Interviewer: What is the target?

Designer: It is a NUDIX hydrolase from Ruegeria lacuscaerulensis. The site spans part of a helix, several strands and nearby loops. All structures and outcomes here are computed, and none is measured in an experiment.

Interviewer: The target sequence is: MSRLWWYQPPESDRIPVRQQSAALCYRLRAGAPEVLLITTRKSGRWIIPKGGLIKGMSSFEAAQQEAWEEAGVRGVCSAEMIGRYTHIKQRRKNGAVLCLVDVFPLMVMSLSERYPECDDRERVWFSIRAAAARVDQPELAQMLRQVATQSH

The starting design, a 92-residue helical minibinder, is: DQPVTANEAELAYNQLIDALKDYAKGLEDEVKNDPDLSDDKKKKHKKLVKQIKKIIKKLKKLFKKYKKAGDWNSAYNVVMEKAQEEIAALFQ

How do they meet?

Designer: Binder helices 1 and 3 cover the target's hydrophobic Leu28, Phe60, Val76, Met107 and Met109. Helix 2 reaches a polar edge at target Gly56 and Glu61.

Interviewer: The first swap is K41R, in helix 2. Binder Lys41 hydrogen-bonds to the target's Gly56 backbone and forms a salt bridge with Glu61. What happens?

Designer: Predicted binding is stronger, so this becomes the working design, the reference for later variants. Arg41 keeps both interactions and also rests against Gly56. Its broad, positively charged tip probably spans the two partners better.

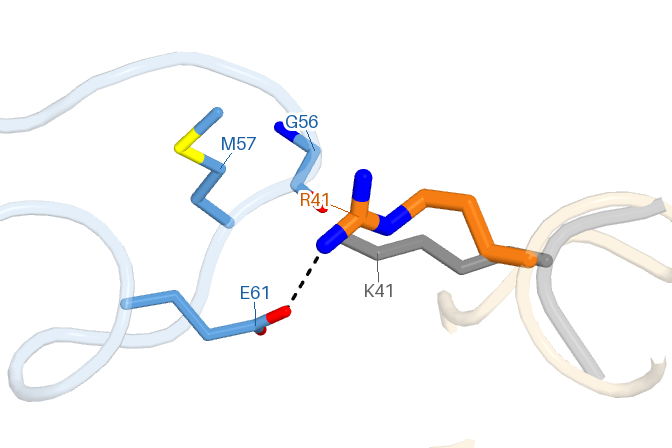
K41R beside target Gly56 and Glu61, with the old side chain gray, the new one orange and target residues blue. Here and below, any dashes link polar atoms that lie close in one sampled model; some don't hold up in repeat predictions, and the text doesn't count them.

Interviewer: What about P35D, A83M and Q84E? Binder Pro35, in a loop, has no steady contact. In helix 3, Ala83 grazes target Met109, while Gln84 lies against it and hydrogen-bonds to its backbone.

Designer: The combination is computed to be strongly unfavorable, with no reliable placement on the target. Added bulk or charge near Met109 may be responsible, but the swaps cannot be separated.

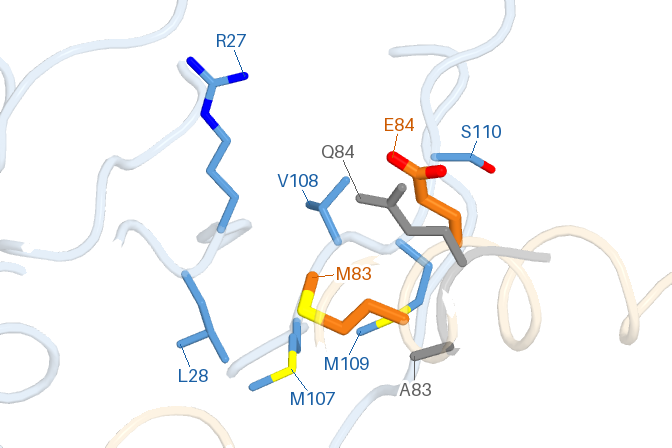
A83M and Q84E near target Leu28 and Met109, with the variant laid onto the earlier design's pose.

Interviewer: And E8I, in helix 1, where binder Glu8 touches target Ala30?

Designer: This is expected to be a weaker binder. Ile8 still touches Ala30. Binder Leu11 and Leu16 gain contacts with target Ser151 and Met107, respectively, while binder Met80 loses target Leu28. Perhaps this loop prefers a polar neighbor, though the contacts leave that unclear.

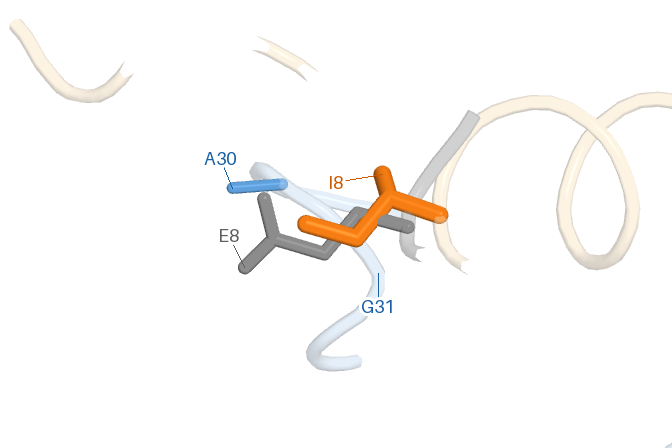
E8I beside target Ala30 and Gly31.

Interviewer: R41E replaces the arginine that meets target Gly56 and Glu61. How does it fare?

Designer: Predicted binding is much weaker. Glu41 only brushes Gly56, and the hydrogen bond and salt bridge disappear. Glutamate cannot donate that bond and probably repels Glu61.

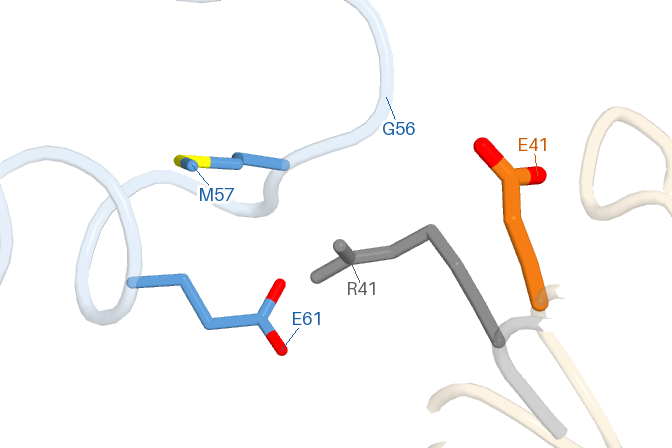
R41E beside target Gly56 and Glu61.

Interviewer: Take E10K, A19L and R41Q. In helix 1, binder Glu10 has no steady partner and Ala19 touches target Met107; Arg41 holds target Gly56 and Glu61.

Designer: The variant is expected to be a much weaker binder, and its position on the target is uncertain. Glutamine cannot form the salt bridge, and leucine may crowd Met107. Either could contribute.

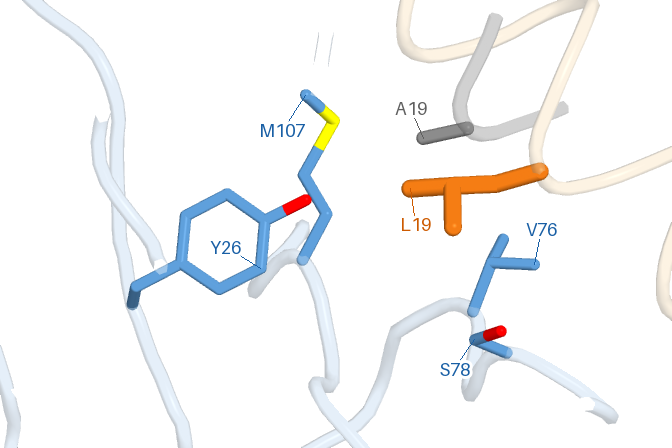
A19L near target Tyr26, Val76 and Met107.

Interviewer: How about L27F, R41A and I87N? Binder Leu27, in helix 1, touches target Phe60, Arg41 has the same partners, and Ile87, in helix 3, meets target Val76 and Met109.

Designer: Together they are computed to be highly unfavorable, and no dependable arrangement emerges. Extra bulk, lost charge and an amide in a hydrophobic patch are all plausible causes.

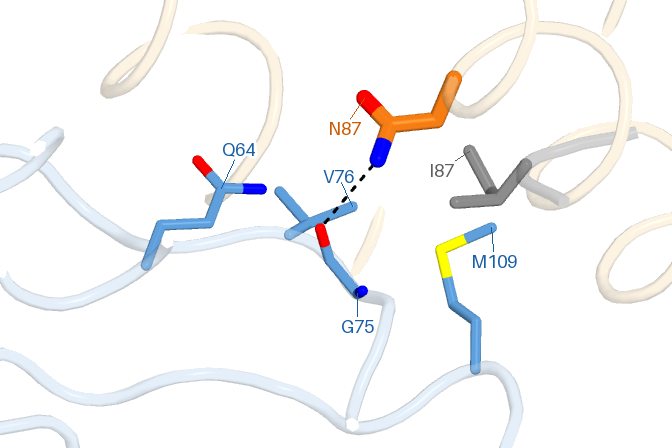
I87N near target Val76 and Met109.

Interviewer: L20Q changes a helix 1 leucine that only skims target Val76. What follows?

Designer: Predicted binding is far weaker. The binder sits differently, with Gln20 faintly touching target Met107 and Met109. Leucine may support the helical bundle and so position other interface residues.

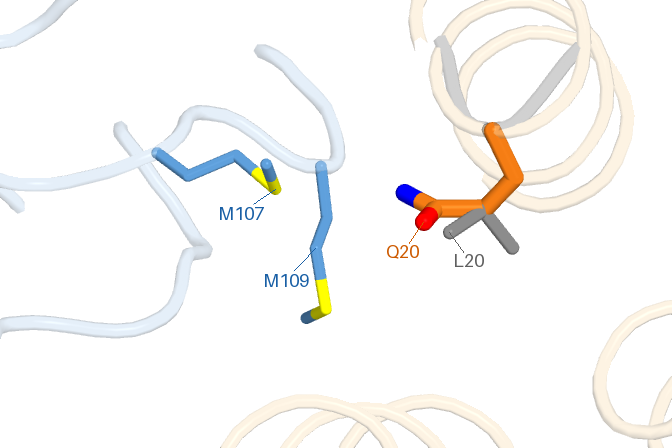
L20Q near target Met107 and Met109, with the old binder laid onto the new pose.

Interviewer: What of I87V, where binder Ile87 lies against target Val76 and Met109?

Designer: It is computed to be favorable and joins K41R in the working design. Val87 keeps both partners and adds target Gly75. Trimming a carbon while staying branched and hydrophobic may let the helix settle closer to the strand.

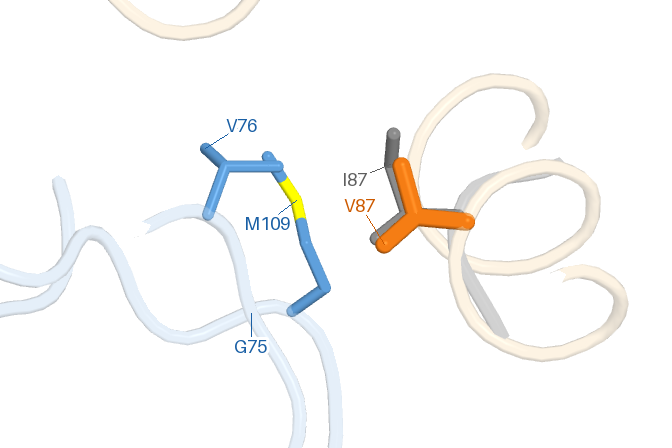
I87V beside target Gly75, Val76 and Met109.

Interviewer: Consider Q15K, A19V and Y23R, all in helix 1. Binder Gln15 touches target Leu28, and Ala19 touches Met107. Binder Tyr23 lies against target Phe60, Val76 and Gln64, hydrogen-bonding to the last.

Designer: A much weaker binder is expected. Lys15 keeps Leu28 and adds target Tyr26, while Val19 switches to Val76. Arg23 retains Phe60, Val76 and the hydrogen bond, but loses its packing with Gln64. Elsewhere, binder His45 loses a hydrogen bond to target Glu61, and binder Asp22 nears the like-charged target Glu80. Losing the aromatic ring may hurt, but that swap is not isolated.

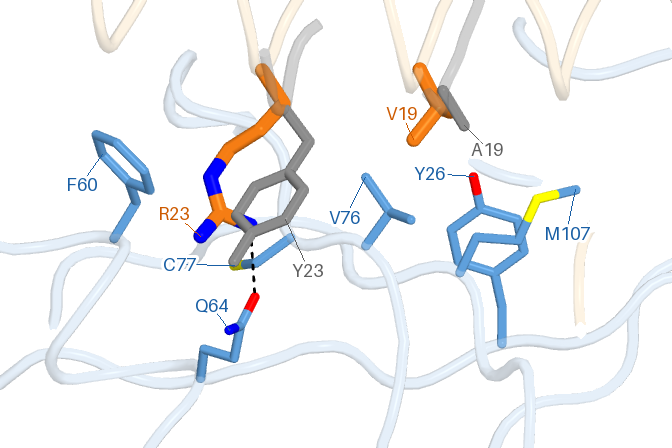
Y23R and A19V near target Phe60, Gln64, Val76 and Met107.

Interviewer: And Q15L, L16N and D22I? These helix 1 positions touch target Leu28, Met109 and Ser78, respectively.

Designer: Predicted binding is much weaker, without a trustworthy bound structure. Each swap reverses its position's polar or hydrophobic character. Asparagine may suit Met109 poorly, as isoleucine may Ser78.

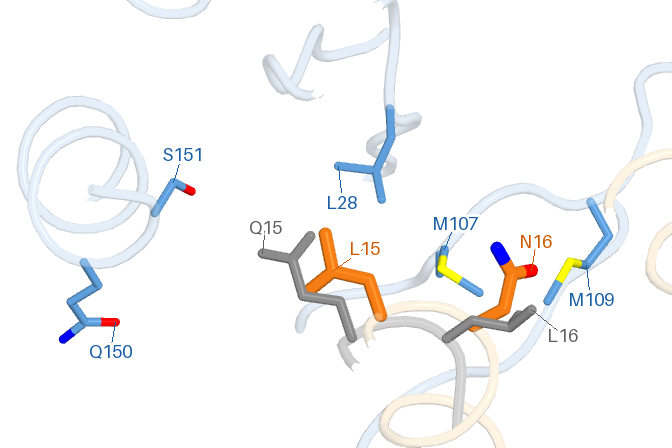
Q15L and L16N near target Leu28, Met107 and Met109.

Interviewer: What do D22P, M80K and Q84P do? Binder Asp22 meets target Ser78; in helix 3, Met80 meets target Leu28 and Gln84 meets Met109.

Designer: They are computed to be very unfavorable, leaving the binder's placement unresolved. Proline lacks the backbone hydrogen that helical bonding needs, so both helices may distort. Lysine also brings charge to a hydrophobic contact.

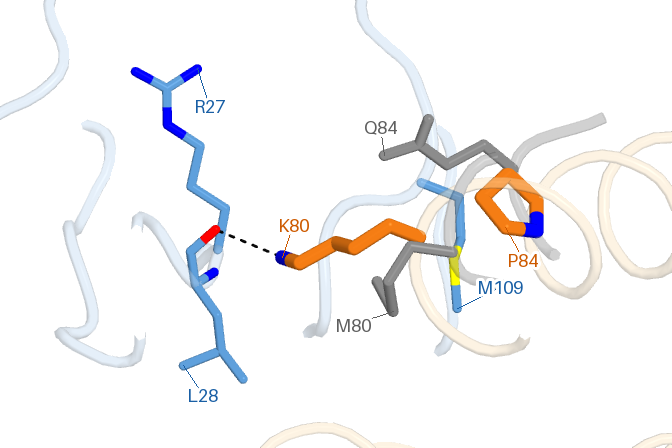
M80K and Q84P near target Leu28 and Met109.

Interviewer: L11F enlarges a helix 1 residue that brushes target Ser151. What is the result?

Designer: Predicted binding is essentially unchanged, so the working design keeps Leu11. Phe11 makes fuller contact with Ser151, and binder Tyr76 gains a hydrogen bond to the target's Leu28 backbone, while binder Glu30 loses packing with target Ser58. A small polar residue near the target's end probably offers the ring little.

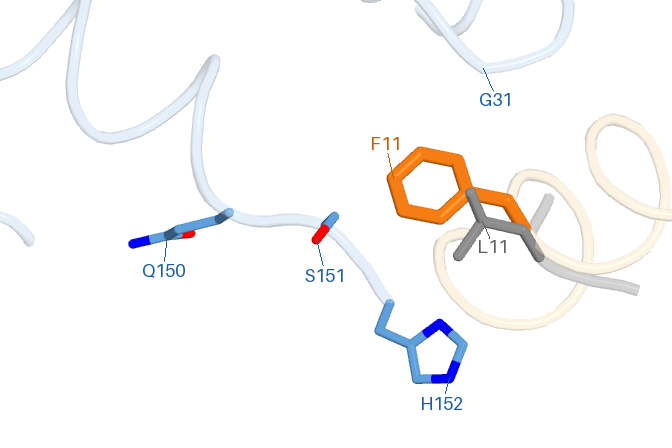
L11F near target Gln150, Ser151 and His152.

Interviewer: And A88N, where the helix 3 alanine has no steady target partner?

Designer: It is computed to be about neutral and is not kept. Asn88 hydrogen-bonds to target Ser110, and binder Tyr76 to the target's Leu28 and Ala30 backbone. However, binder Val87 and Glu30 lose packing with target Val76 and Ser58, so gains and losses may cancel.

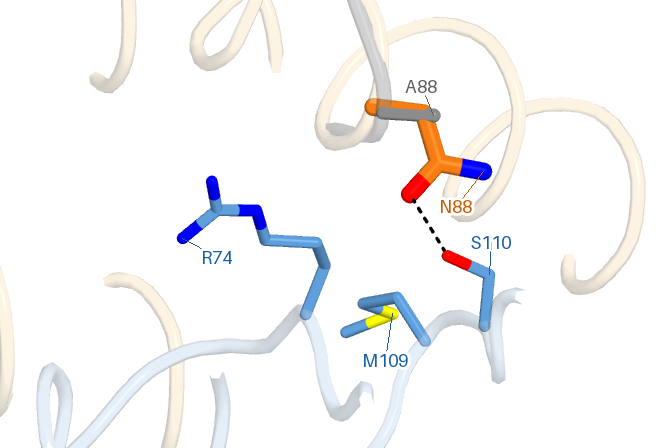
A88N near target Arg74, Met109 and Ser110.

Interviewer: What about A19K, replacing the binder alanine against target Met107?

Designer: Predicted binding is weaker. Lys19 still reaches Met107, but binder Asp22 loses target Ser78 and binder Met80 loses target Leu28. A larger side chain may wedge the surfaces apart, which also fits the combined variants carrying leucine or valine here.

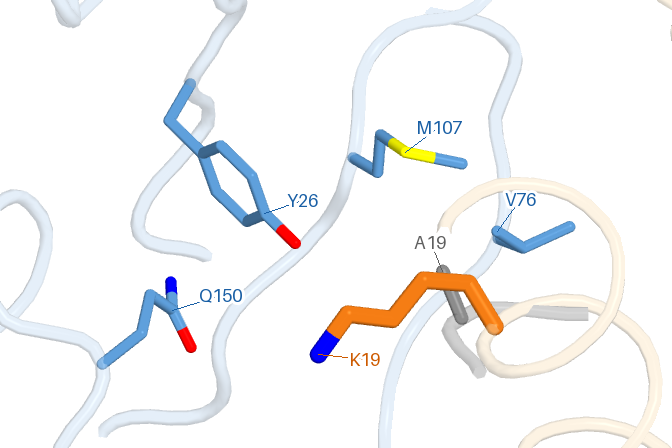
A19K near target Tyr26, Val76 and Met107.

Interviewer: Take E8Q, D22S and F91L. Binder Glu8 now only grazes target Ala30, Asp22 touches target Ser78, and Phe91, in helix 3, lies against target Gln64 and Arg74.

Designer: This is expected to be a stronger binder, and all three swaps enter the working design. Gln8 rests against Ala30 and hydrogen-bonds to its backbone, Ser22 hydrogen-bonds to Ser78, and Leu91 meets target Gly75. Binder Leu20 and Tyr23 gain target Val76 and Cys77, although binder Glu30 loses target Ser58 and Val87 loses Val76. Neutral hydrogen-bond donors and a smaller hydrophobic residue may fit more closely, but no single swap can take the credit.

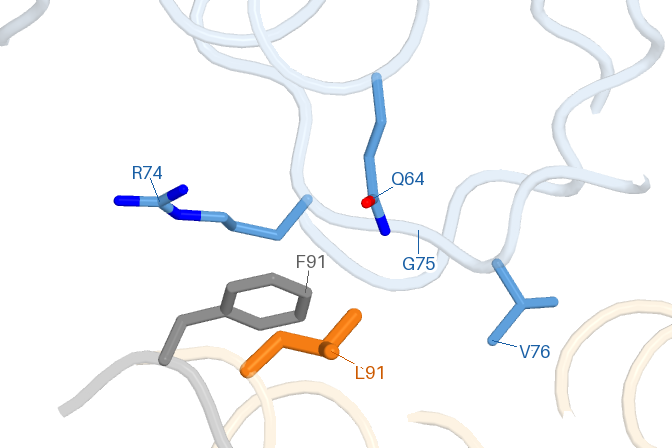
F91L near target Gln64, Arg74 and Gly75.

Interviewer: And L91A, shortening the binder leucine that touches target Gly75?

Designer: That is computed to be strongly unfavorable. Ala91 has no lasting contact, binder Tyr23 loses target Gln64, and binder Leu20 loses target Val76, though Val87 regains it. Alanine is probably too short to steady this end of the interface.

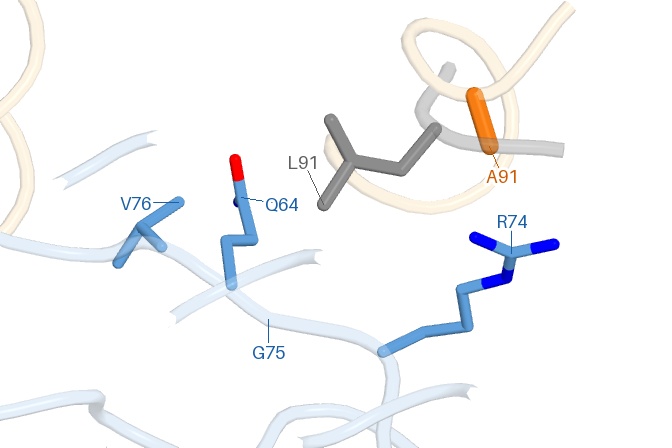
L91A near target Gln64, Gly75 and Val76.

Interviewer: Which design comes out best overall?

Designer: The one carrying E8Q, D22S, K41R, I87V and F91L. Its predicted binding is much stronger than the starting design's, and its interface is modelled with confidence. Its sequence is: DQPVTANQAELAYNQLIDALKSYAKGLEDEVKNDPDLSDDRKKKHKKLVKQIKKIIKKLKKLFKKYKKAGDWNSAYNVVMEKAQEEVAALLQ

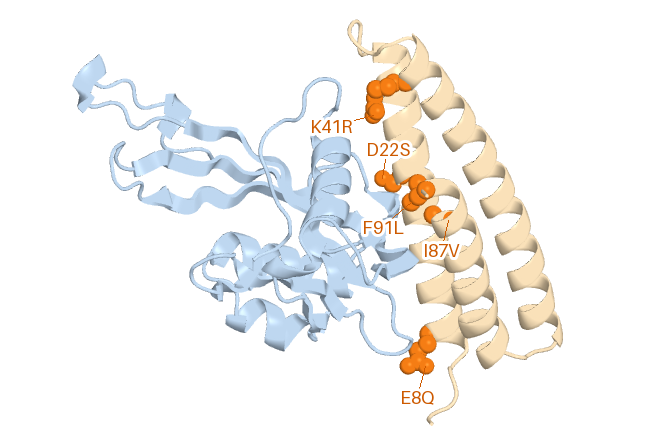
The whole final complex, with the target pale blue, the binder pale orange and side chains that differ from the start as orange spheres.

Interviewer: What does this target want from a binder?

Designer: The predictions favor a closely fitted hydrophobic center. Binder Tyr23 and Leu27 cover target Phe60, Leu20 meets target Val76, and Gln15 and Met80 flank target Leu28. Size appears to matter: a small alanine at binder position 19 against Met107, valine over isoleucine at 87 against Met109, and leucine over alanine at 91 against Gly75.

Around that center, they favor matched polar partners, most clearly binder Arg41 for target Gly56 and Glu61. Binder Gln8 and Tyr76 hydrogen-bond to the target's Ala30 loop, and Ser22 to target Ser78, though their separate contributions are unknown.

They disfavor negative charge at binder position 41, lysine at 19, glutamine at 20 and isoleucine at 8, and, less certainly, prolines within the helices. Extra peripheral contacts from positions 11 and 88 bring no predicted gain.